Interviewer: How does a binder grip a surface that mixes exposed backbone, which needs hydrogen-bond partners, with greasy side chains that need cover? That is the problem at this site on a CRISPR-associated protein from Endozoicomonas montiporae, where a helix runs into a loop beside several strands.

The target sequence is: MAVYLITRHPGAVKWAKETGLFFNQTIQHIDFQPFQHGDKVYGLLPVHLAARVCDLGAEYWHLCIDVPEHKRGQELTLQEMERFNARFERFHVTLSQ

The starting nanobody, numbered sequentially rather than by an antibody scheme, is: QVQLVETGGGLVQTGGSLRLSCKASGRTSSIDGMGWFRQAPGKERDFVAKIAWDNGVTTYADSVKGRFTISRDNASNMVYLLMNNLKPEDTAVYYCAAFVLREIGNSLIPDKKYWGQGTQVTVSS

Computed backbone of the complex, before any changes:
Amino acid sequence: MAVYLITRHPGAVKWAKETGLFFNQTIQHIDFQPFQHGDKVYGLLPVHLAARVCDLGAEYWHLCIDVPEHKRGQELTLQEMERFNARFERFHVTLSQ
Amino acid sequence: QVQLVETGGGLVQTGGSLRLSCKASGRTSSIDGMGWFRQAPGKERDFVAKIAWDNGVTTYADSVKGRFTISRDNASNMVYLLMNNLKPEDTAVYYCAAFVLREIGNSLIPDKKYWGQGTQVTVSS
């Protein structure tokens, strides 16, 4: 079983390392990763890539942060990640037929 | 409600090895995993490694990957950090930590962190 953290945000990586989230691989950019059934993916994937993760039988957990408008697009500190309610929510994403 | 006691620190030469131990006591059934942080003089506390209690998934800081190994013994409520190929920059007080993660429905929310008192590791040139 592989547990991935997929994000380009250094603050999110630092936050994830300092919390009770456990992962054994970190990826900044998704590529042709052969996700398998039983794998876990934590990240901020665009919806079509999240759908591919789920289609391959892996769990997708989306990093949700209540980012205030004035902080959009900015790097967040560890304290800001906590203040803005950083958490992972599990989604099952499918492409409509 | 969780107490952590570190042992195994000491003085070692560059290239040497040490094994740190941490025993958890108290309400240990609430712990989702344990790990290690370190703090060098004048610096902030940095993440080193952690291990999930239930499935054993390990997470390492890039600076120690390949040199340090974290392991656990659920029966004794122990976590271990085997430190190989030690370097002077590994000199620090090493703190054991225990993590609690709160699961509510399909959400994972970080909760409490518990800390030990620390054990000194000194790596001489």

Designer: All structures and outcomes here are computed, not measured. Initially, the binder's Lys50, in CDR2, hydrogen-bonds to the backbone of target Ala16, Lys17, Thr19 and Leu21, while framework Phe37 and Phe47 rest on the helix. CDR3 spans the loop and strands, pairing its backbone with target Phe88 and Arg90. Each round modifies the best design so far, the reference, and is compared with it.

Interviewer: Take V57Y with P110V. Val57, in CDR2, lies against target Val3, Phe22, Phe23 and Asn24, and Pro110, in CDR3, against target Trp15 and Thr19. What happens to binding?

Designer: Predicted binding drops sharply, and no reliable complex emerges. Tyrosine may crowd the target loop, or losing proline's ring may loosen CDR3; the pair cannot separate these possibilities.

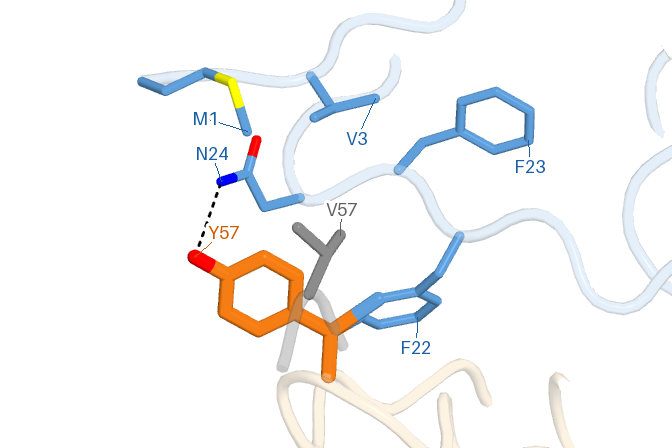
V57Y beside target Val3, Phe22, Phe23 and Asn24, with the old side chain gray, the new one orange and target residues blue. In every panel, a dashed line is a polar contact in that particular model; the discussion ignores those that don't recur across predictions.

Interviewer: How do G33V and V57M alter recognition? Gly33, in CDR1, only grazes target Phe22, which Val57 helps cover.

Designer: Predicted recognition is about the same, so the reference stays. Val33 reaches target Gly20, while Met57 merely brushes target Phe22 and Asn24. Neighbouring contacts shift too, and gains may offset losses.

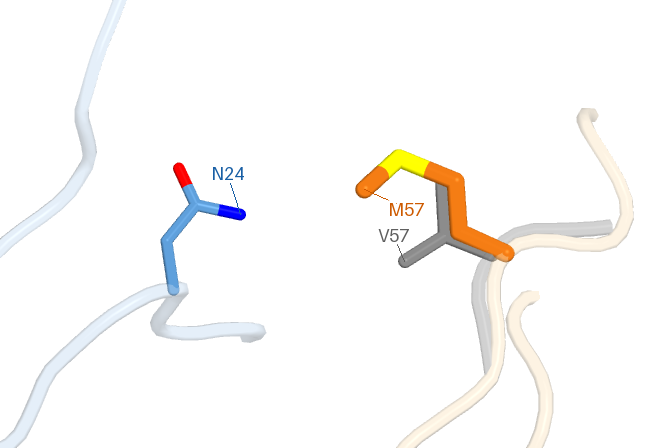
V57M near target Asn24, with the old binder laid onto the new pose.

Interviewer: Would S107Y with P110M make the binder better? Ser107, in CDR3, skims target Trp61, Phe88 and Glu89; Pro110 sits on target Trp15 and Thr19.

Designer: Probably not; the prediction is far worse, with no dependable placement. Tyrosine might be too bulky beside the strands, or flexible methionine might replace proline poorly.

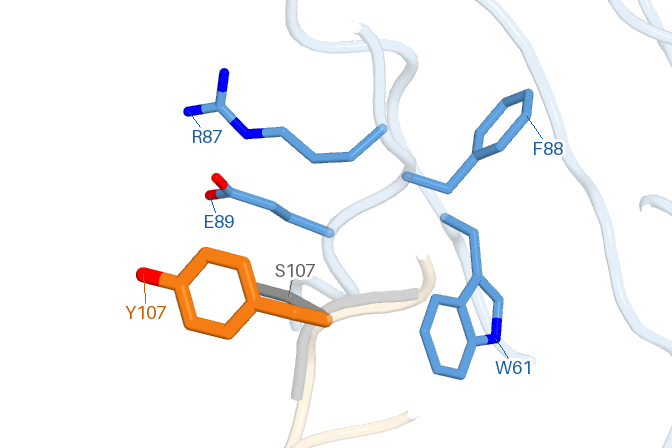
S107Y with target Trp61, Arg87, Phe88 and Glu89.

Interviewer: Are G33D and N106T likely to reinforce the interaction? Gly33 borders target Phe22, and Asn106, in CDR3, leans on target Arg90 and bonds backbone to backbone with it.

Designer: No, it is predicted to be badly undermined, leaving the pose uncertain. Aspartate brings charge near an aromatic ring, and branched threonine could disturb the backbone pairing. Either might be responsible.

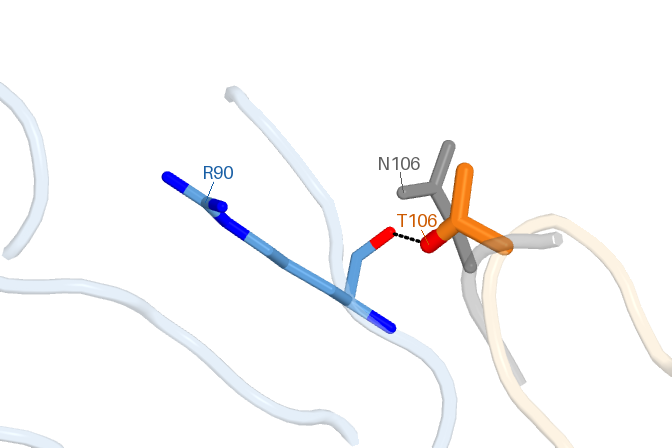
N106T beside target Arg90.

Interviewer: Is the variant with A52E and F99K going to bind worse? Ala52, in CDR2, touches target Phe22; Phe99, in CDR3, covers target Thr19, Gly20 and Phe22.

Designer: Yes, far worse in the prediction, with no convincing arrangement. Both changes put charges against the same ring, where shedding their water is probably costly.

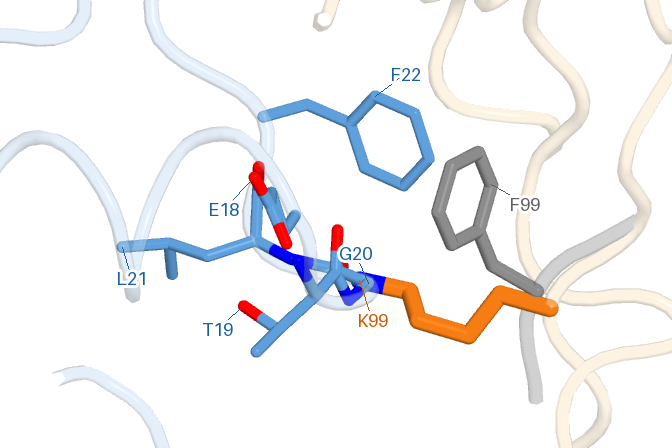
F99K, laid onto the earlier design's pose, with target Glu18 through Phe22.

Interviewer: Do A52D and N106F favour or disfavour binding? They replace the alanine on target Phe22 and the asparagine on target Arg90.

Designer: They strongly disfavour predicted binding, and the binder finds no settled position. Charge beside target Phe22 is again a suspect, though the added phenylalanine could also fit badly.

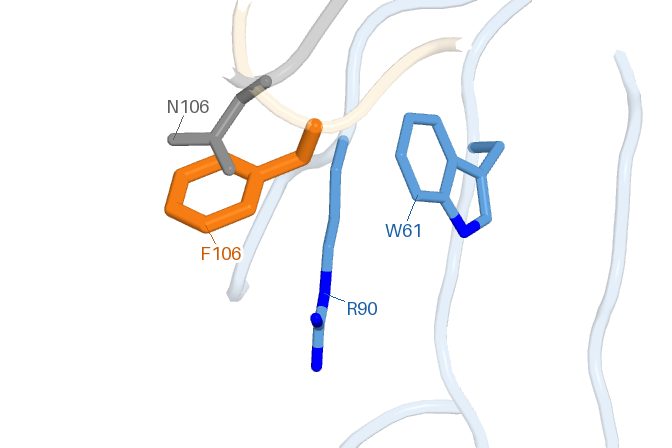
N106F, laid onto the earlier design's pose, with target Trp61 and Arg90.

Interviewer: Suppose T58S and S107T go in. Thr58, in CDR2, brushes target Phe23 and Asn24, and Ser107 lightly meets the target strands. What happens?

Designer: Predicted binding increases, and both changes enter the reference. Ser58 keeps the same faint contacts, whereas Thr107 settles against target Arg87 and Glu89. Threonine's extra methyl group plausibly fills a small gap, although neither change is tested alone.

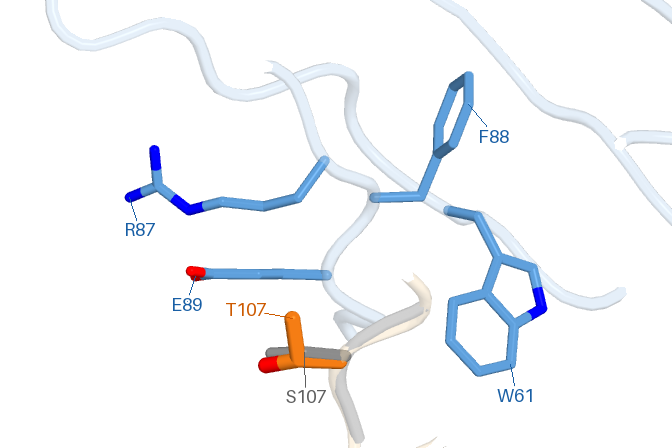
S107T with target Trp61, Arg87, Phe88 and Glu89.

Interviewer: How do F99L and L108V affect recognition? Phe99 covers the target loop; Leu108, in CDR3, contacts target Tyr42 and Trp61 and pairs backbones with target Phe88.

Designer: Modelled recognition is essentially unchanged, and neither is kept. Leu99 holds target Thr19 and Phe22 but loses Gly20. Val108 trades packing against target Tyr42 for Phe88 and retains the backbone bond. These smaller hydrophobic residues apparently preserve enough of the fit.

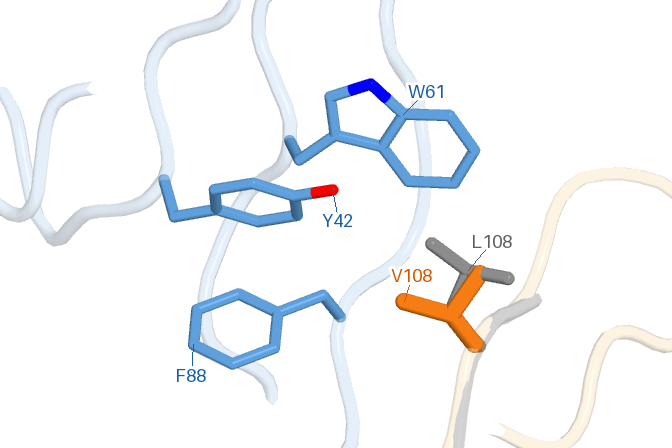
L108V with target Tyr42, Trp61 and Phe88.

Interviewer: Would D32S with A52L improve the binder? Asp32, in CDR1, just reaches target Phe22, where Ala52 rests.

Designer: Probably not; it is computed to be far worse. Ser32 grazes target Gly20 and Leu52 still meets target Phe22, but the binder's Val57 and Thr59 lose packing against target Phe23. Leucine may wedge CDR2 away, and new salt bridges elsewhere apparently cannot compensate.

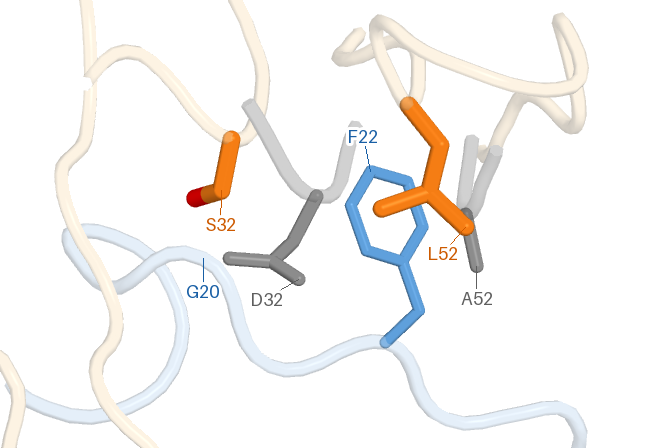
A52L and D32S with target Gly20 and Phe22.

Interviewer: Is the interaction reinforced by F99L with I109L? Phe99 lies over target Thr19, Gly20 and Phe22, while Ile109, in CDR3, scarcely meets target Arg87.

Designer: No, it is predicted to be severely weakened, with no trustworthy pose. Leu99 is tolerated alongside L108V, so suspicion falls on I109L or this combination. Isoleucine's branching may help shape CDR3.

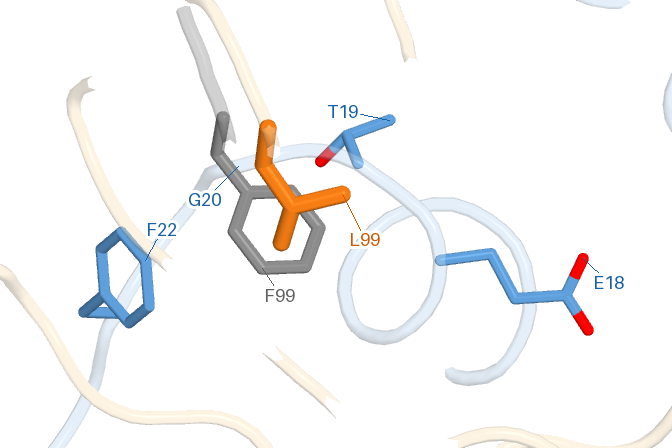
F99L with target Glu18, Thr19, Gly20 and Phe22.

Interviewer: Will V57M with N106R bind worse? Val57 spans target Val3 and Phe22 through Asn24; Asn106 pairs with target Arg90.

Designer: Yes, much worse, by prediction. Arg106 keeps the backbone bond, but Met57 rests only on target Phe22, which the binder's Phe99 no longer covers. Since Met57 is tolerated alongside G33V, repulsion between the arginines may contribute, or Val33 may supply compensation that is missing here.

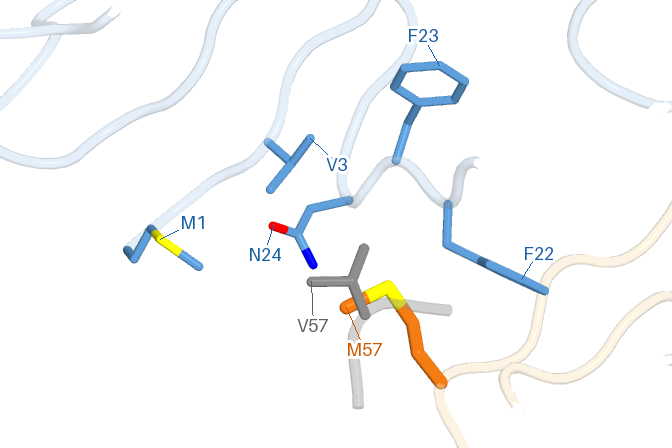
V57M with target Met1, Val3, Phe22, Phe23 and Asn24.

Interviewer: Do N55L and F99I favour binding or disfavour it? Asn55, in CDR2, glances off target Met1, and Phe99 covers the target loop.

Designer: They heavily disfavour it in the model. Leu55 gains packing against target Met1, but Ile99 lacks the contact with target Thr19, and the binder's Phe37 leaves target Glu18. Branching near the backbone may suit position 99 poorly, though Leu55 could share the blame.

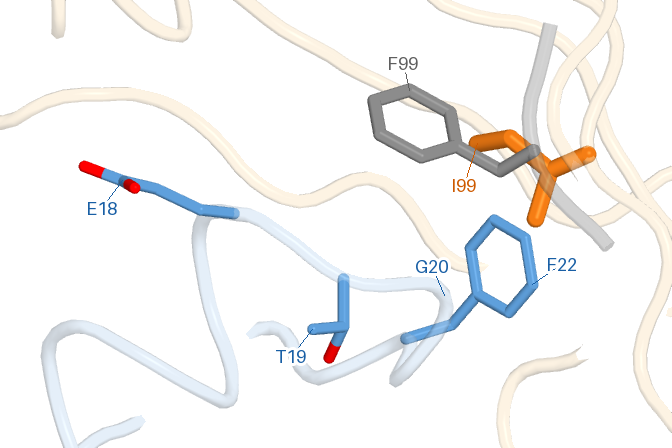
F99I with target Glu18, Thr19, Gly20 and Phe22.

Interviewer: Consider V100T and P110Q. Val100, in CDR3, grazes target Gly20; in this reference, Pro110 nestles among target Trp15, Thr19, Gly20 and Phe88. What happens to binding?

Designer: It is predicted to fall steeply. Thr100 makes no consistent contact. Gln110 keeps target Thr19 and hydrogen-bonds to the backbone of target Gly20, but loses both aromatic partners. That bond probably cannot repay the lost hydrophobic packing.

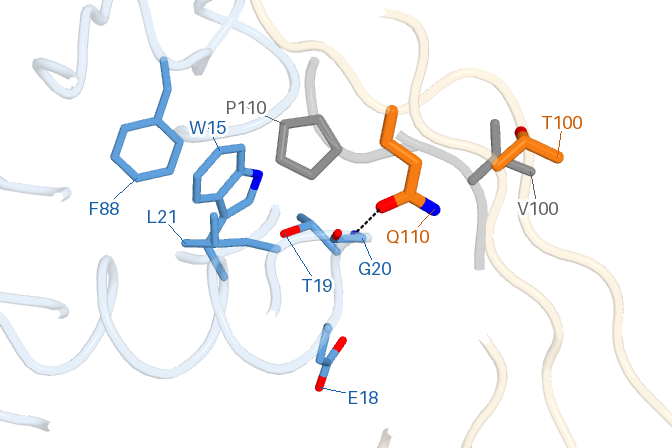
P110Q and V100T with target Trp15, Thr19, Gly20 and Phe88.

Interviewer: How do D32W and A52L alter recognition? Both original residues meet target Phe22, Asp32 only faintly.

Designer: Predicted recognition worsens greatly, and no clear binding mode remains. Leu52 now fares poorly with different partners, suggesting limited room, although tryptophan may add its own crowding.

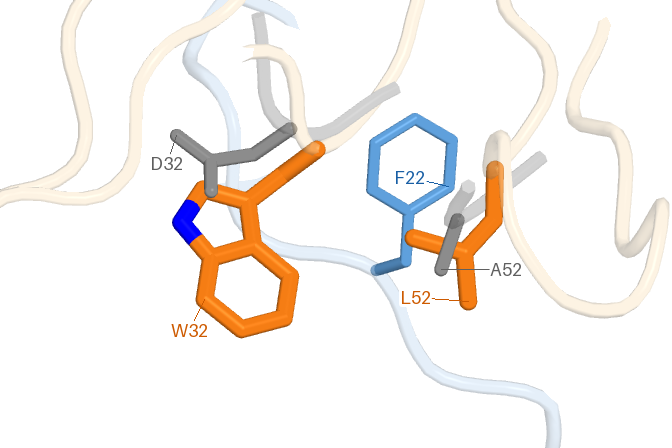
A52L and D32W beside target Phe22.

Interviewer: Would L101Q with P110F make a better binder? Leu101, in CDR3, rests on target Gly20, and Pro110 on target Trp15, Thr19, Gly20 and Phe88.

Designer: Probably, yes; the prediction improves, and this becomes the reference. Gln101 hydrogen-bonds to the backbone of target Gly20. Phe110 keeps proline's partners and adds target Leu21. A flat ring may fit this aromatic patch better than valine, methionine or glutamine, but the credit cannot be divided between the changes.

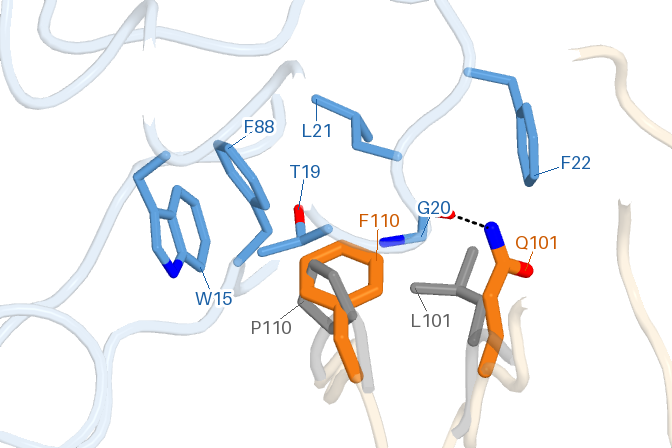
P110F and L101Q with target Trp15, Thr19, Gly20, Leu21 and Phe88.

Interviewer: Are G33A and S58L likely to reinforce the interaction? Gly33 skims target Phe22, and Ser58 skims target Phe23 and Asn24.

Designer: No, the computed result is far worse, without a credible pose. The contacts do not explain it, especially as the larger valine is tolerated at position 33 in an earlier round.

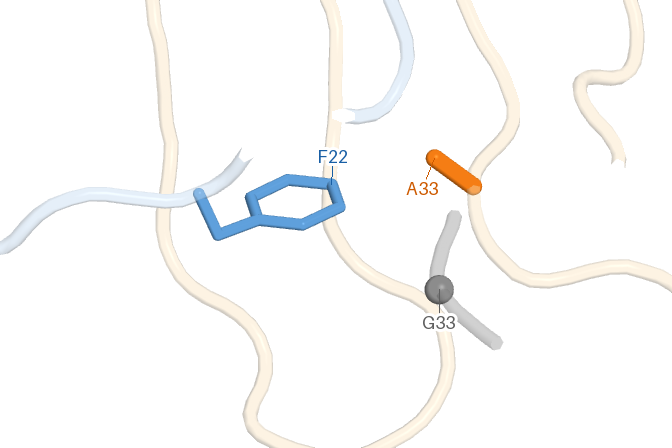
G33A beside target Phe22.

Interviewer: Is I51V with S58R going to bind worse? Ile51, in CDR2, has marginal contact with target Phe22, as Ser58 does with target Phe23 and Asn24.

Designer: No, it is expected to bind about equally, so the reference stands. Both new residues keep those light contacts, and the binder's Asn55 settles onto target Met1. Neither changed side chain seems central to the interface.

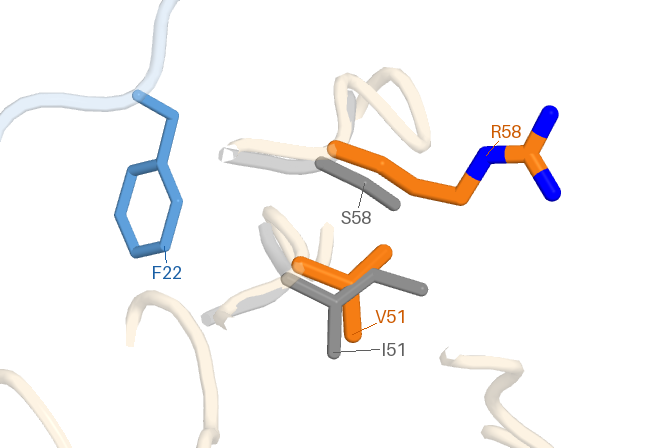
S58R and I51V with target Phe22.

Interviewer: Which design comes out best overall?

Designer: The one carrying T58S, S107T, L101Q and P110F. It is predicted to be far better than the start, with a confidently modelled interface.

Its sequence is: QVQLVETGGGLVQTGGSLRLSCKASGRTSSIDGMGWFRQAPGKERDFVAKIAWDNGVSTYADSVKGRFTISRDNASNMVYLLMNNLKPEDTAVYYCAAFVQREIGNTLIFDKKYWGQGTQVTVSS

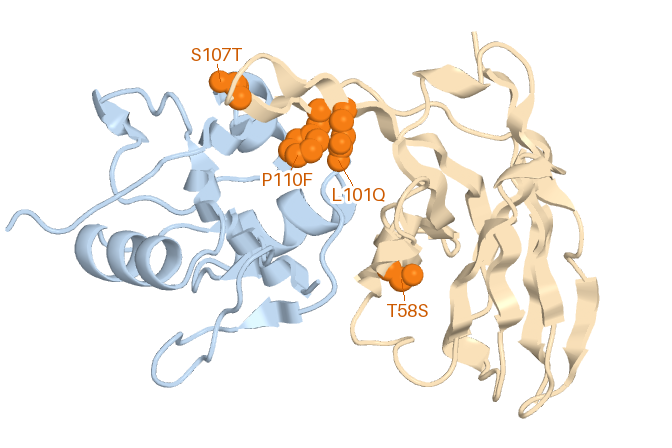
The whole final complex, with the target pale blue, the binder pale orange and side chains that differ from the start as orange spheres.

Interviewer: What does this target want from a binder?

Designer: The predictions favour hydrogen bonds to its exposed backbone, surrounded by close hydrophobic packing. The binder's Lys50, Thr59, Gln101 and Lys113 supply polar side chains for those bonds, while positions 106 and 108 pair backbones with a target strand. Framework Phe37 and Phe47 cover the helix, and the binder's Asp62 forms a salt bridge with target Lys17.

Around target Phe22, they favour a small alanine at binder position 52, compact valine at 57 and phenylalanine at 99, with leucine there tolerated in one pairing. Threonine suits 107, and an aromatic ring at 110 suits target Trp15 and Phe88.

They argue against charge at 52 or 99, bulk at 52, and trading aromatic packing for a polar contact at 110. Every variant replacing Asn106 also fares poorly. Because the changes come in pairs, these preferences for individual positions remain inferences.